# Shaping a Minibinder Against a Molecular Chaperone

The target was a molecular chaperone, or possibly one domain of it: MTRLTKIEKETIVLFNEGEDKANIYTHNAGLKKRLAAFAKKYPDLCRLEKSNVQGGVSYVLAKFRLSIRFLPPYSEERRQKASEYAKKHGLNSQQGYCDNQG

The starting binder had 67 residues: SEVEREFPMEDAEGGEMEVTLRLQNGVVTVTTDAGTMTAQVRPGAQVAVVFRQLDGRLRVRIQELPQ

A model of the two together, with the target as the first chain:
Amino acid sequence: MTRLTKIEKETIVLFNEGEDKANIYTHNAGLKKRLAAFAKKYPDLCRLEKSNVQGGVSYVLAKFRLSIRFLPPYSEERRQKASEYAKKHGLNSQQGYCDNQG
Amino acid sequence: SEVEREFPMEDAEGGEMEVTLRLQNGVVTVTTDAGTMTAQVRPGAQVAVVFRQLDGRLRVRIQELPQ
């Protein structure tokens, strides 16, 4: 394969049925921003686990329920509008809702 | 098991593609604006959902990890 930074383009969610936690690893700039904001507001539900020099971050989420938003490359202004929309949509279900066990 | 699919991220001027994940009764569900995919996994299985954004498409892979 390549020595290329393929992991820099991926977002990976790891979870299992036996735990009420999930791990998210991502290089996605919008998702990093949302995870950081969510962890600041709800440190009991979401916390930064680690980061690396290549821009990847790993977060742990309790009470798994996951909604991830991906943006087209040219949509920075649209992303700002979508962020305002997401705020009106509801706080709890945007980032850390986990409904797998009830 | 392993399931992979691509979803077009075509949107009206920067709508976001929202992706919701759920795991219920051994079924992993990934729901997008462009469609839904599911994969059946054993209860208690470790699951990885891998997202990769490629040229306006979102590639999603659900894989059950061995224990």

The site centred on two target strands, Thr11 to Phe15 and Ile68 to Phe70. Binder strand 5 paired with the first and binder strand 2 with the second through backbone hydrogen bonds, while nonpolar side chains gathered around target Phe15 and Phe70.

All structures and outcomes were computed rather than measured, with differences in binding judged by how a structure prediction model scored each interface. Each round altered the current lead, the best design up to that point. Residues belong to the binder unless marked as the target's.

## Strand 2 and its flanking loops

Round 1 changed alanine 12 to aspartate, glutamate 18 to alanine, leucine 21 to valine and glutamine 53 to phenylalanine. The variant scored below the starting design. Ala18 could not keep the hydrogen bond to target Ser67, and Phe53 exchanged a bond to the backbone of target Leu71 for contact with target Phe70, from which Met9 and Leu58 withdrew. Val21 no longer reached target Val13, and position 12 lay outside the interface. The lost hydrogen bonds may have contributed, but no change was tested alone.

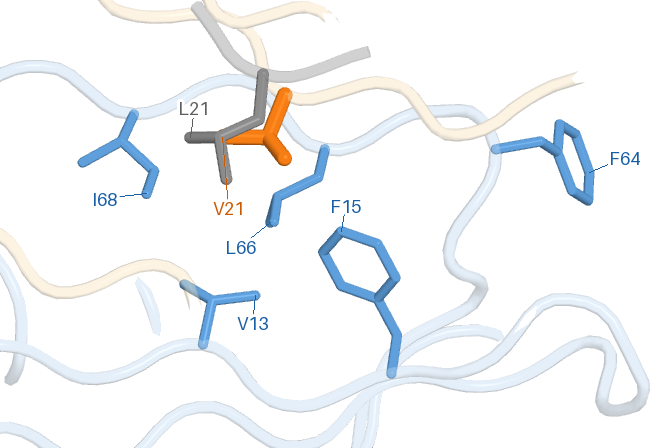
Leucine 21 to valine, with the old side chain in gray, the new in orange, and target residues including Val13, Phe15 and Leu66 in blue. The close-ups each come from a single predicted structure, whose polar contacts are dashed; a bond that most other predictions lack is treated as absent in the text.

Round 2 changed glycine 14 to asparagine, leucine 23 to isoleucine, glutamine 24 to arginine and glutamine 46 to glutamate. This design was superior by the score and became the current lead. Ile23 kept leucine's contact with target Phe15 and also rested against target Glu17. Arg24 grazed the same glutamate, possibly adding some charge attraction. Asn14 found no stable partner, and Glu46 gave up a hydrogen bond to target Asn16.

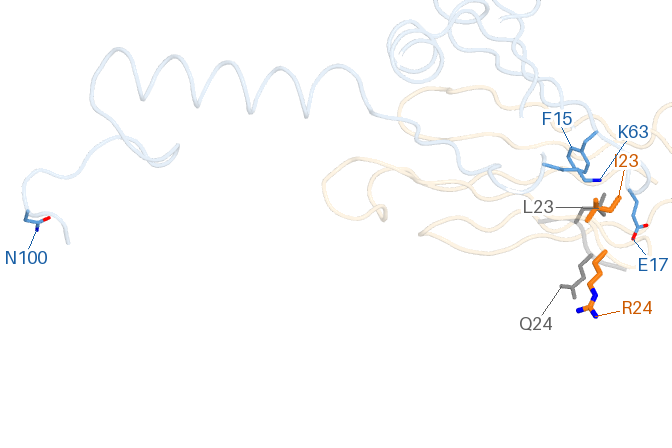
Leucine 23 to isoleucine and glutamine 24 to arginine, beside target Phe15 and Glu17.

Round 3 changed asparagine 14 to lysine, glutamate 16 to lysine, isoleucine 23 to valine and arginine 24 to histidine. It scored far below the current lead. Glu16 had formed a salt bridge with target Arg69, so lysine probably turned attraction into repulsion. Val23, His24 and the unchanged Asn25 also lost contacts with target Glu17, although Ala45 gained a backbone bond to it. Lys14 only brushed target Arg79.

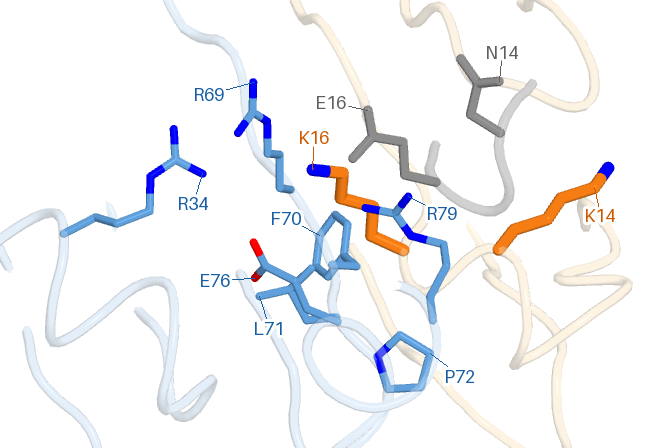
Glutamate 16 to lysine and asparagine 14 to lysine, with target Arg69, Leu71 and Arg79.

Round 4 changed only threonine 20 to isoleucine. The score was about level, and the change was not kept. Both side chains merely skimmed target Leu66 and Ser67, which suggests that polarity mattered little at this peripheral position.

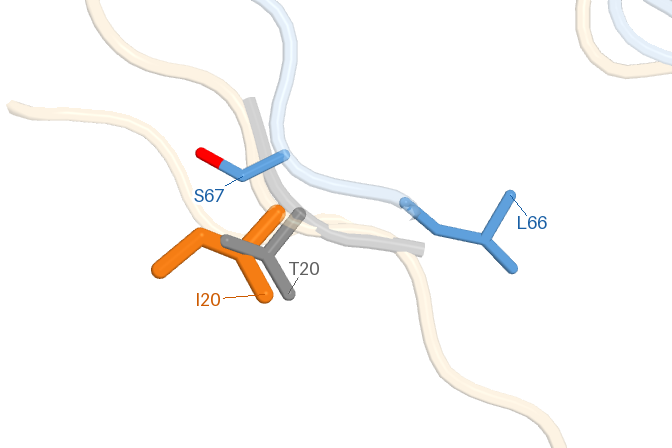
Threonine 20 to isoleucine, near target Leu66 and Ser67.

Round 5 changed isoleucine 23 back to leucine. The variant was inferior by the score. Leucine touched target Asn16 as well as target Phe15 and Glu17, so missing contacts did not explain the result. The two residues are isomers, and isoleucine's branch next to the backbone may have suited the strand better. This isolated comparison suggested that Ile23 had contributed to the gain in round 2.

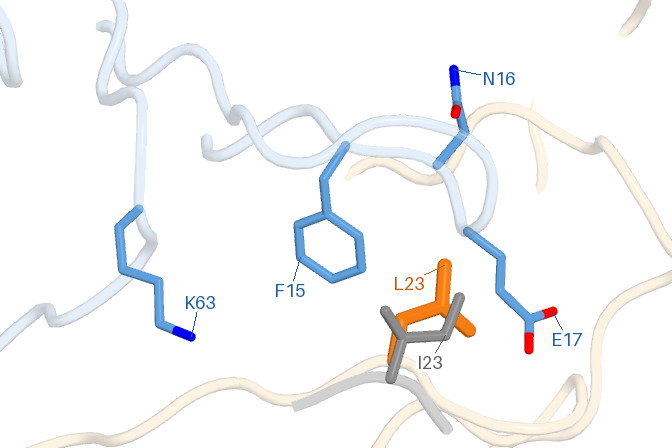
Isoleucine 23 to leucine, against target Phe15, Asn16 and Glu17.

## The paired strands around target Phe15 and Phe70

Round 6 changed methionine 9 to arginine, isoleucine 23 to tryptophan, glutamate 46 to valine and valine 47 to leucine. The result was far inferior by the score. Met9 had lain against target Phe70, Leu71 and Pro72, whereas arginine offered a hydrogen bond to the backbone of target Phe70. Trp23 extended to target Lys63, but Asn25 and Gly26 lost their backbone bonds to target Glu17, perhaps because the bulky ring displaced their loop. Leu47 kept its backbone pairing with target Phe15 but lost the side-chain contact, and position 46 stayed marginal.

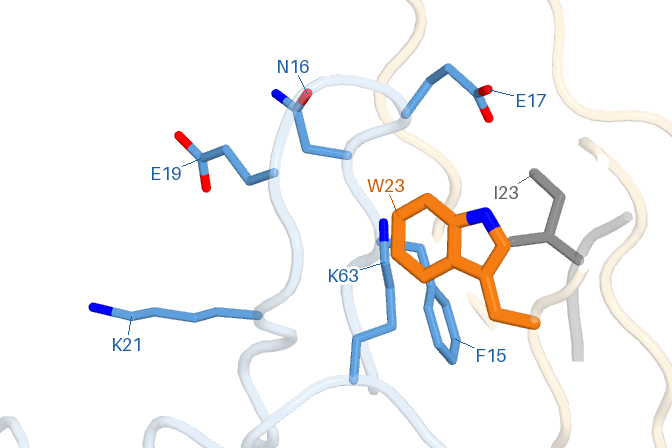
Isoleucine 23 to tryptophan, among target Phe15, Asn16, Glu17 and Lys63.

Round 7 changed methionine 17 to isoleucine, asparagine 25 to aspartate, phenylalanine 51 to isoleucine and arginine 52 to threonine. It scored about even with the current lead, which stayed in place. Positions 17, 25 and 51 kept their bonds to target Phe70, Glu17 and Thr11, respectively. These used the binder's main chain, which may explain the tolerance. Thr52 still touched target Glu10. Ile51 packed less widely and Asp25 put a negative charge near target Glu17, but a new backbone bond between Gln53 and target Lys9 may have compensated.

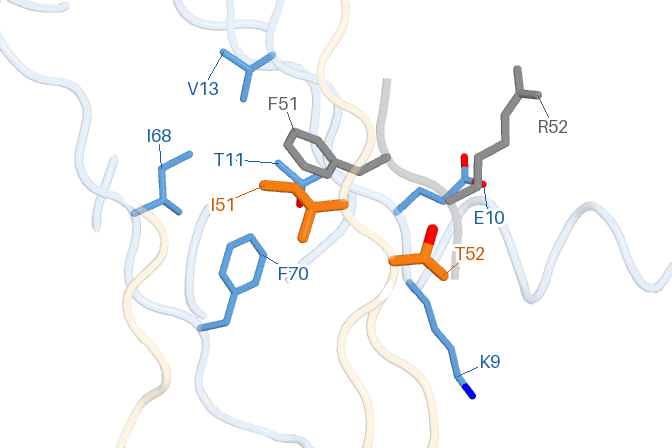
Phenylalanine 51 to isoleucine and arginine 52 to threonine, with target Glu10, Thr11 and Phe70.

Round 8 changed glutamate 18 to tryptophan, valine 19 to phenylalanine, leucine 21 to valine and valine 49 to isoleucine. The variant scored far below the current lead and could not be placed reliably on the target, leaving its contacts unknown. Glu18 had bonded to target Ser67 and Arg69, while the other three residues had combined strand pairing with nonpolar contact. Tryptophan removed the charge needed for the salt bridge, and two adjacent aromatic residues may have crowded strand 2.

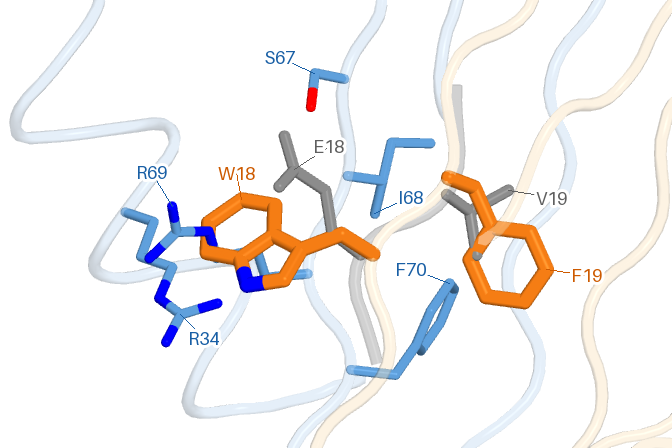
Glutamate 18 to tryptophan and valine 19 to phenylalanine, overlaid on the earlier pose beside target Ser67 to Phe70.

Round 9 changed only leucine 21 to proline. It scored far above the current lead and replaced it. Proline has no amide hydrogen and often disrupts strands. Here it lost the backbone bond to target Leu66 and the contact with target Val13, yet still nestled against target Phe15 and Leu66. Meanwhile, neighbouring Arg22 gained a hydrogen bond to the backbone of target Leu66. The rigid ring plausibly held this stretch in a shape that fitted the target better.

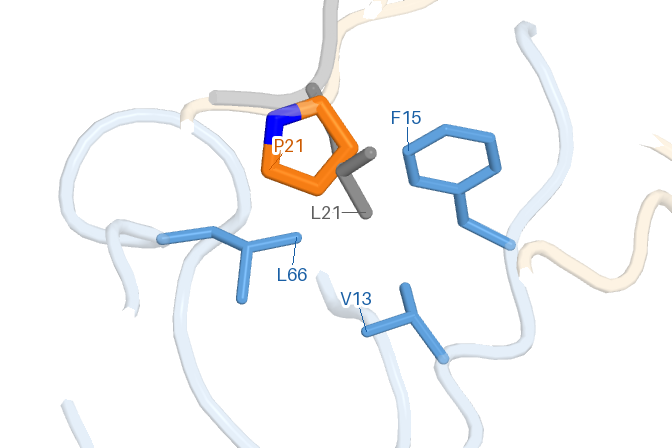
Leucine 21 to proline, beside target Val13, Phe15 and Leu66.

## Strand 5 and the rim of the site

Round 10 changed isoleucine 23 to valine, alanine 45 to leucine, glutamate 46 to valine and arginine 52 to leucine. By the score, this design was far inferior. Target Asn16 lost both its contact with position 23 and the hydrogen bond that Glu46 made in the current lead, as Val46 leaned on target Leu14 instead. Leu52 scarcely reached target Glu10, Leu45 added little, and Arg22 lost its bond to target Leu66. Nonpolar replacements seemed a poor match for this polar rim, though their separate effects were unresolved.

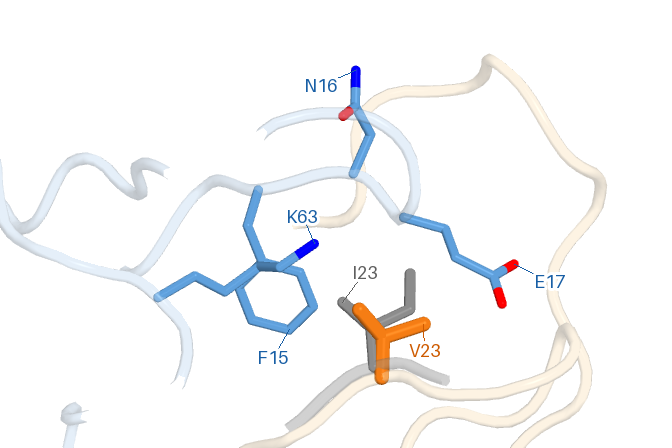
Isoleucine 23 to valine near target Phe15, Asn16 and Glu17, with the old binder overlaid on the new pose.

Round 11 changed only phenylalanine 51 to leucine. It scored below the current lead. Leucine retained the backbone bond to target Thr11 and the contacts with target Thr11, Ile68 and Phe70, so its own contacts gave no explanation. Elsewhere, Glu18 settled against target Ser67, but Met9, Arg22 and Ile23 lost contacts with target Leu71, Leu66 and Asn16, respectively. The binder may have shifted subtly. A strict need for an aromatic ring did not follow, since isoleucine had been tolerated among the changes of round 7.

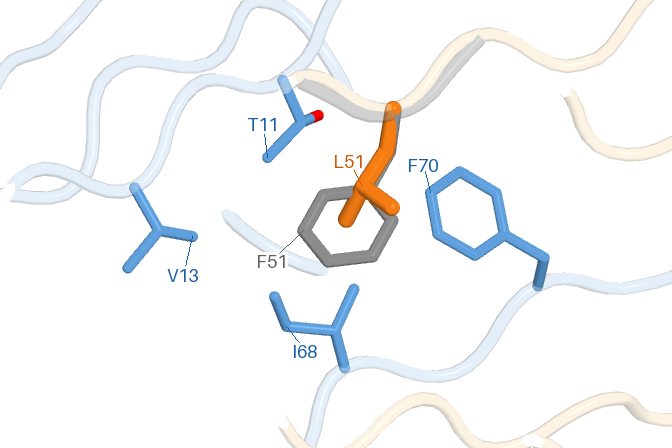
Phenylalanine 51 to leucine, among target Thr11, Val13, Ile68 and Phe70.

Round 12 changed aspartate 11 to alanine, glutamate 13 to proline, threonine 20 to isoleucine and leucine 54 to isoleucine. The design was superior by the score, and all four changes were carried forward. The contacts did not account for this: positions 11, 13 and 54 had no lasting target partner, Ile20 remained peripheral, and Gln53 lost a contact with target Phe70. Because Ile20 alone had been neutral in round 4, an indirect effect, such as a stiffer or less acidic loop, was plausible.

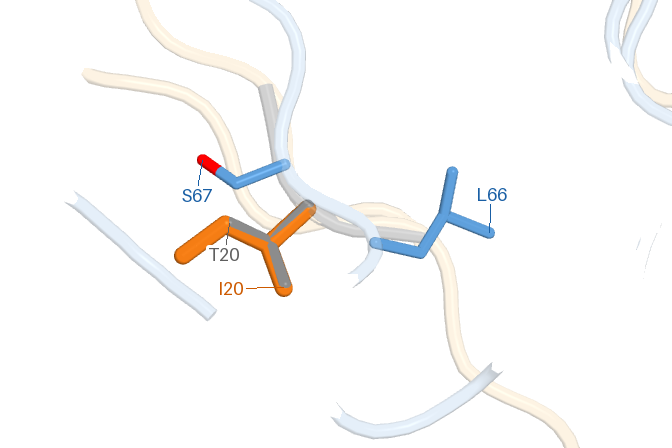
Threonine 20 to isoleucine near target Leu66 and Ser67, with the old binder overlaid on the new pose.

Round 13 changed alanine 45 to tyrosine, valine 49 to lysine, valine 50 to asparagine and arginine 52 to aspartate. It scored far below the current lead, and no dependable arrangement of the complex emerged. Val49 had rested on target Phe15, Val50 on target Glu10 and Ile12, and Arg52 on target Lys9 and Glu10, while Ala45 had made only glancing contact. Valine favors strands and supplies nonpolar surface, so the polar replacements may have undermined both pairing and packing.

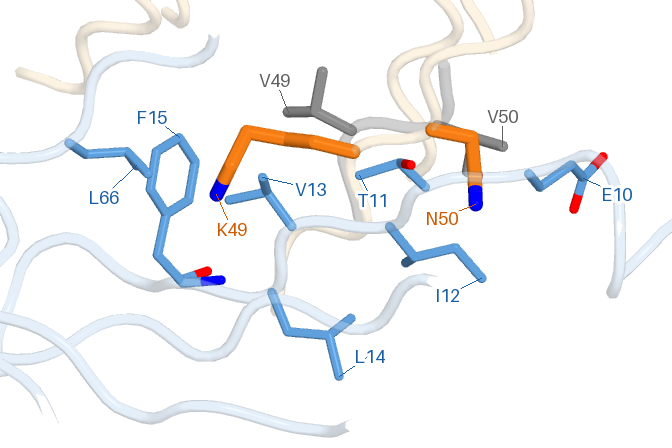
Valine 49 to lysine and valine 50 to asparagine, overlaid on the earlier pose beside target Glu10 to Phe15.

## Contacts along target Leu66 to Pro72

Round 14 changed isoleucine 20 to threonine, isoleucine 23 to leucine, glutamine 53 to glutamate and glycine 56 to aspartate. The score marked it as far inferior. Glu53 left the backbone of target Leu71, bonding to target Asn28 and touching target Phe70 instead. Positions 20 and 23 kept their partners, and Asp56 had none. Glu16 even gained a salt bridge with target Arg34, so new contacts did not guarantee stronger predicted binding. Leu23, unfavorable alone in round 5, probably contributed, as might the redirected residue 53.

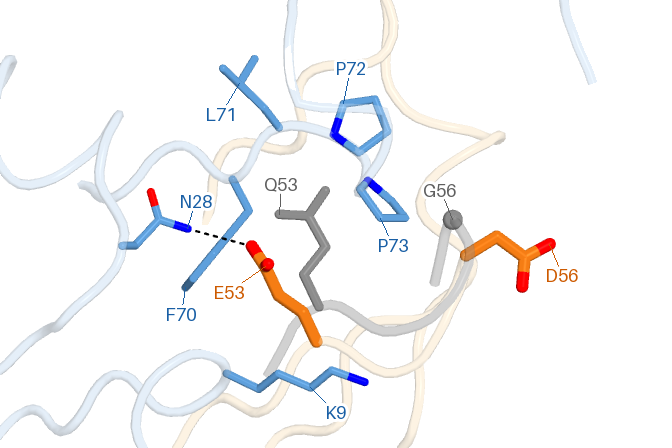
Glutamine 53 to glutamate and glycine 56 to aspartate, with target Asn28, Phe70 and Leu71.

Round 15 changed methionine 9 to isoleucine, asparagine 14 to aspartate, arginine 22 to serine and isoleucine 23 to leucine. This variant scored far below the current lead. Arg22 had bonded to the backbone at target Phe64 and Leu66, but the short serine only grazed target Phe15. Val19 also stopped packing against target Ile68. New contacts, including Ile9 with target Pro72 and Asp14 with target Tyr85, did not make up the difference. The missing arginine bonds and the return of Leu23 were both plausible causes.

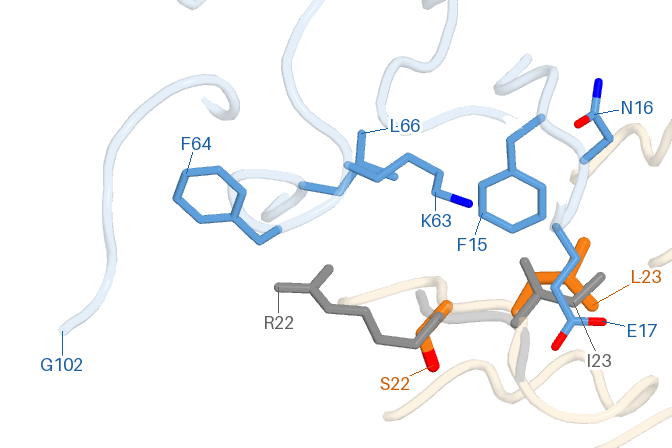
Isoleucine 23 to leucine and arginine 22 to serine, near target Phe15, Phe64 and Leu66.

Round 16 changed glutamate 18 to tyrosine, valine 19 to tyrosine, glutamine 53 to tryptophan and glycine 56 to methionine. It was far inferior by the score, with no trustworthy placement on the target. Glu18 had engaged target Ser67, Arg69 and Gln101, Val19 had fitted against target Ile68 and Phe70, and Gln53 had bonded to target Leu71. Gly56 had made no steady contact. As in round 8, large rings at positions 18 and 19 may have obstructed strand pairing.

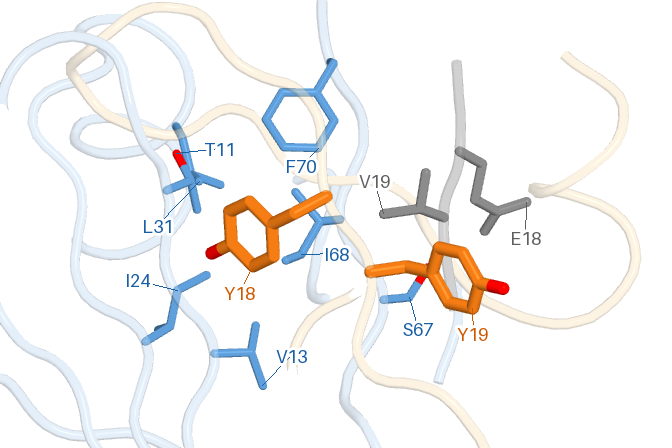
Glutamate 18 to tyrosine and valine 19 to tyrosine, overlaid on the earlier pose near target Ser67, Ile68 and Phe70.

Round 17 changed methionine 17 to histidine, asparagine 25 to isoleucine, alanine 48 to isoleucine and leucine 58 to tyrosine. It scored far below the current lead, and its position on the target was uncertain. Met17 and Asn25 had made backbone bonds to target Phe70 and Glu17, Leu58 had touched target Phe70, and Ala48 had skimmed target Ile12 to Leu14. Crowding near target Phe70 or strain in the loop at position 25 was possible, but neither could be confirmed.

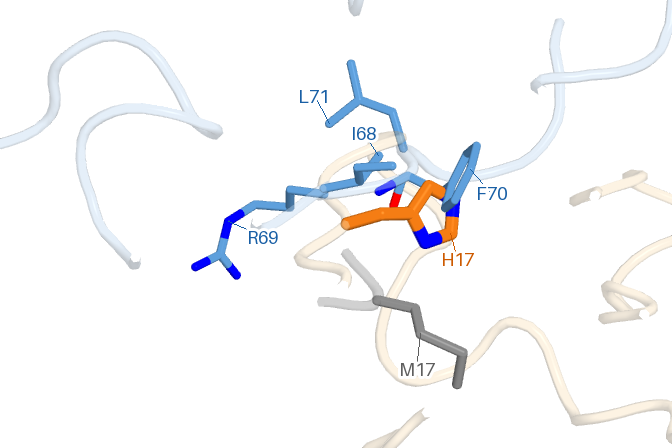
Methionine 17 to histidine, overlaid on the earlier pose beside target Ile68 to Leu71.

## The whole interface

The best design came from round 12 and scored far above the start. It combined the changes of rounds 2, 9 and 12: SEVEREFPMEAAPNGEMEVIPRIRNGVVTVTTDAGTMTAQVRPGAEVAVVFRQIDGRLRVRIQELPQ

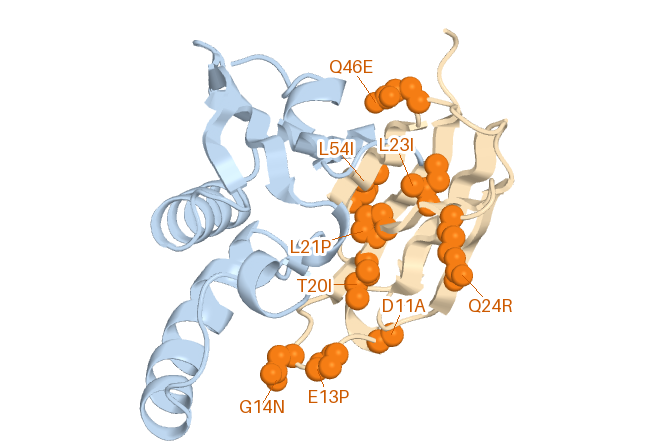
The final complex, with the target in pale blue, the binder in pale orange and side chains that differ from the start as orange spheres.

The predictions favored a binder that paired with both target strands, through positions 17 and 19 on one side and 47, 49 and 51 on the other. Compact nonpolar residues (Pro21, Ile23, Val28, Val47 and Val49) surrounded target Phe15, while Met9, Val19, Phe51 and Leu58 covered target Phe70. Single changes gave the firmest preferences: proline at 21, isoleucine at 23 and phenylalanine at 51, each over leucine.

Grouped changes gave more tentative support for acidic residues at 16 and 18 near target Arg69, and for long hydrogen-bond donors, Arg22 and Gln53, reaching the target's backbone. The predictions disfavored combinations that put aromatic rings at 18 and 19, a positive charge at 16, polar residues at 49 and 50, or nonpolar residues at 46 and 52.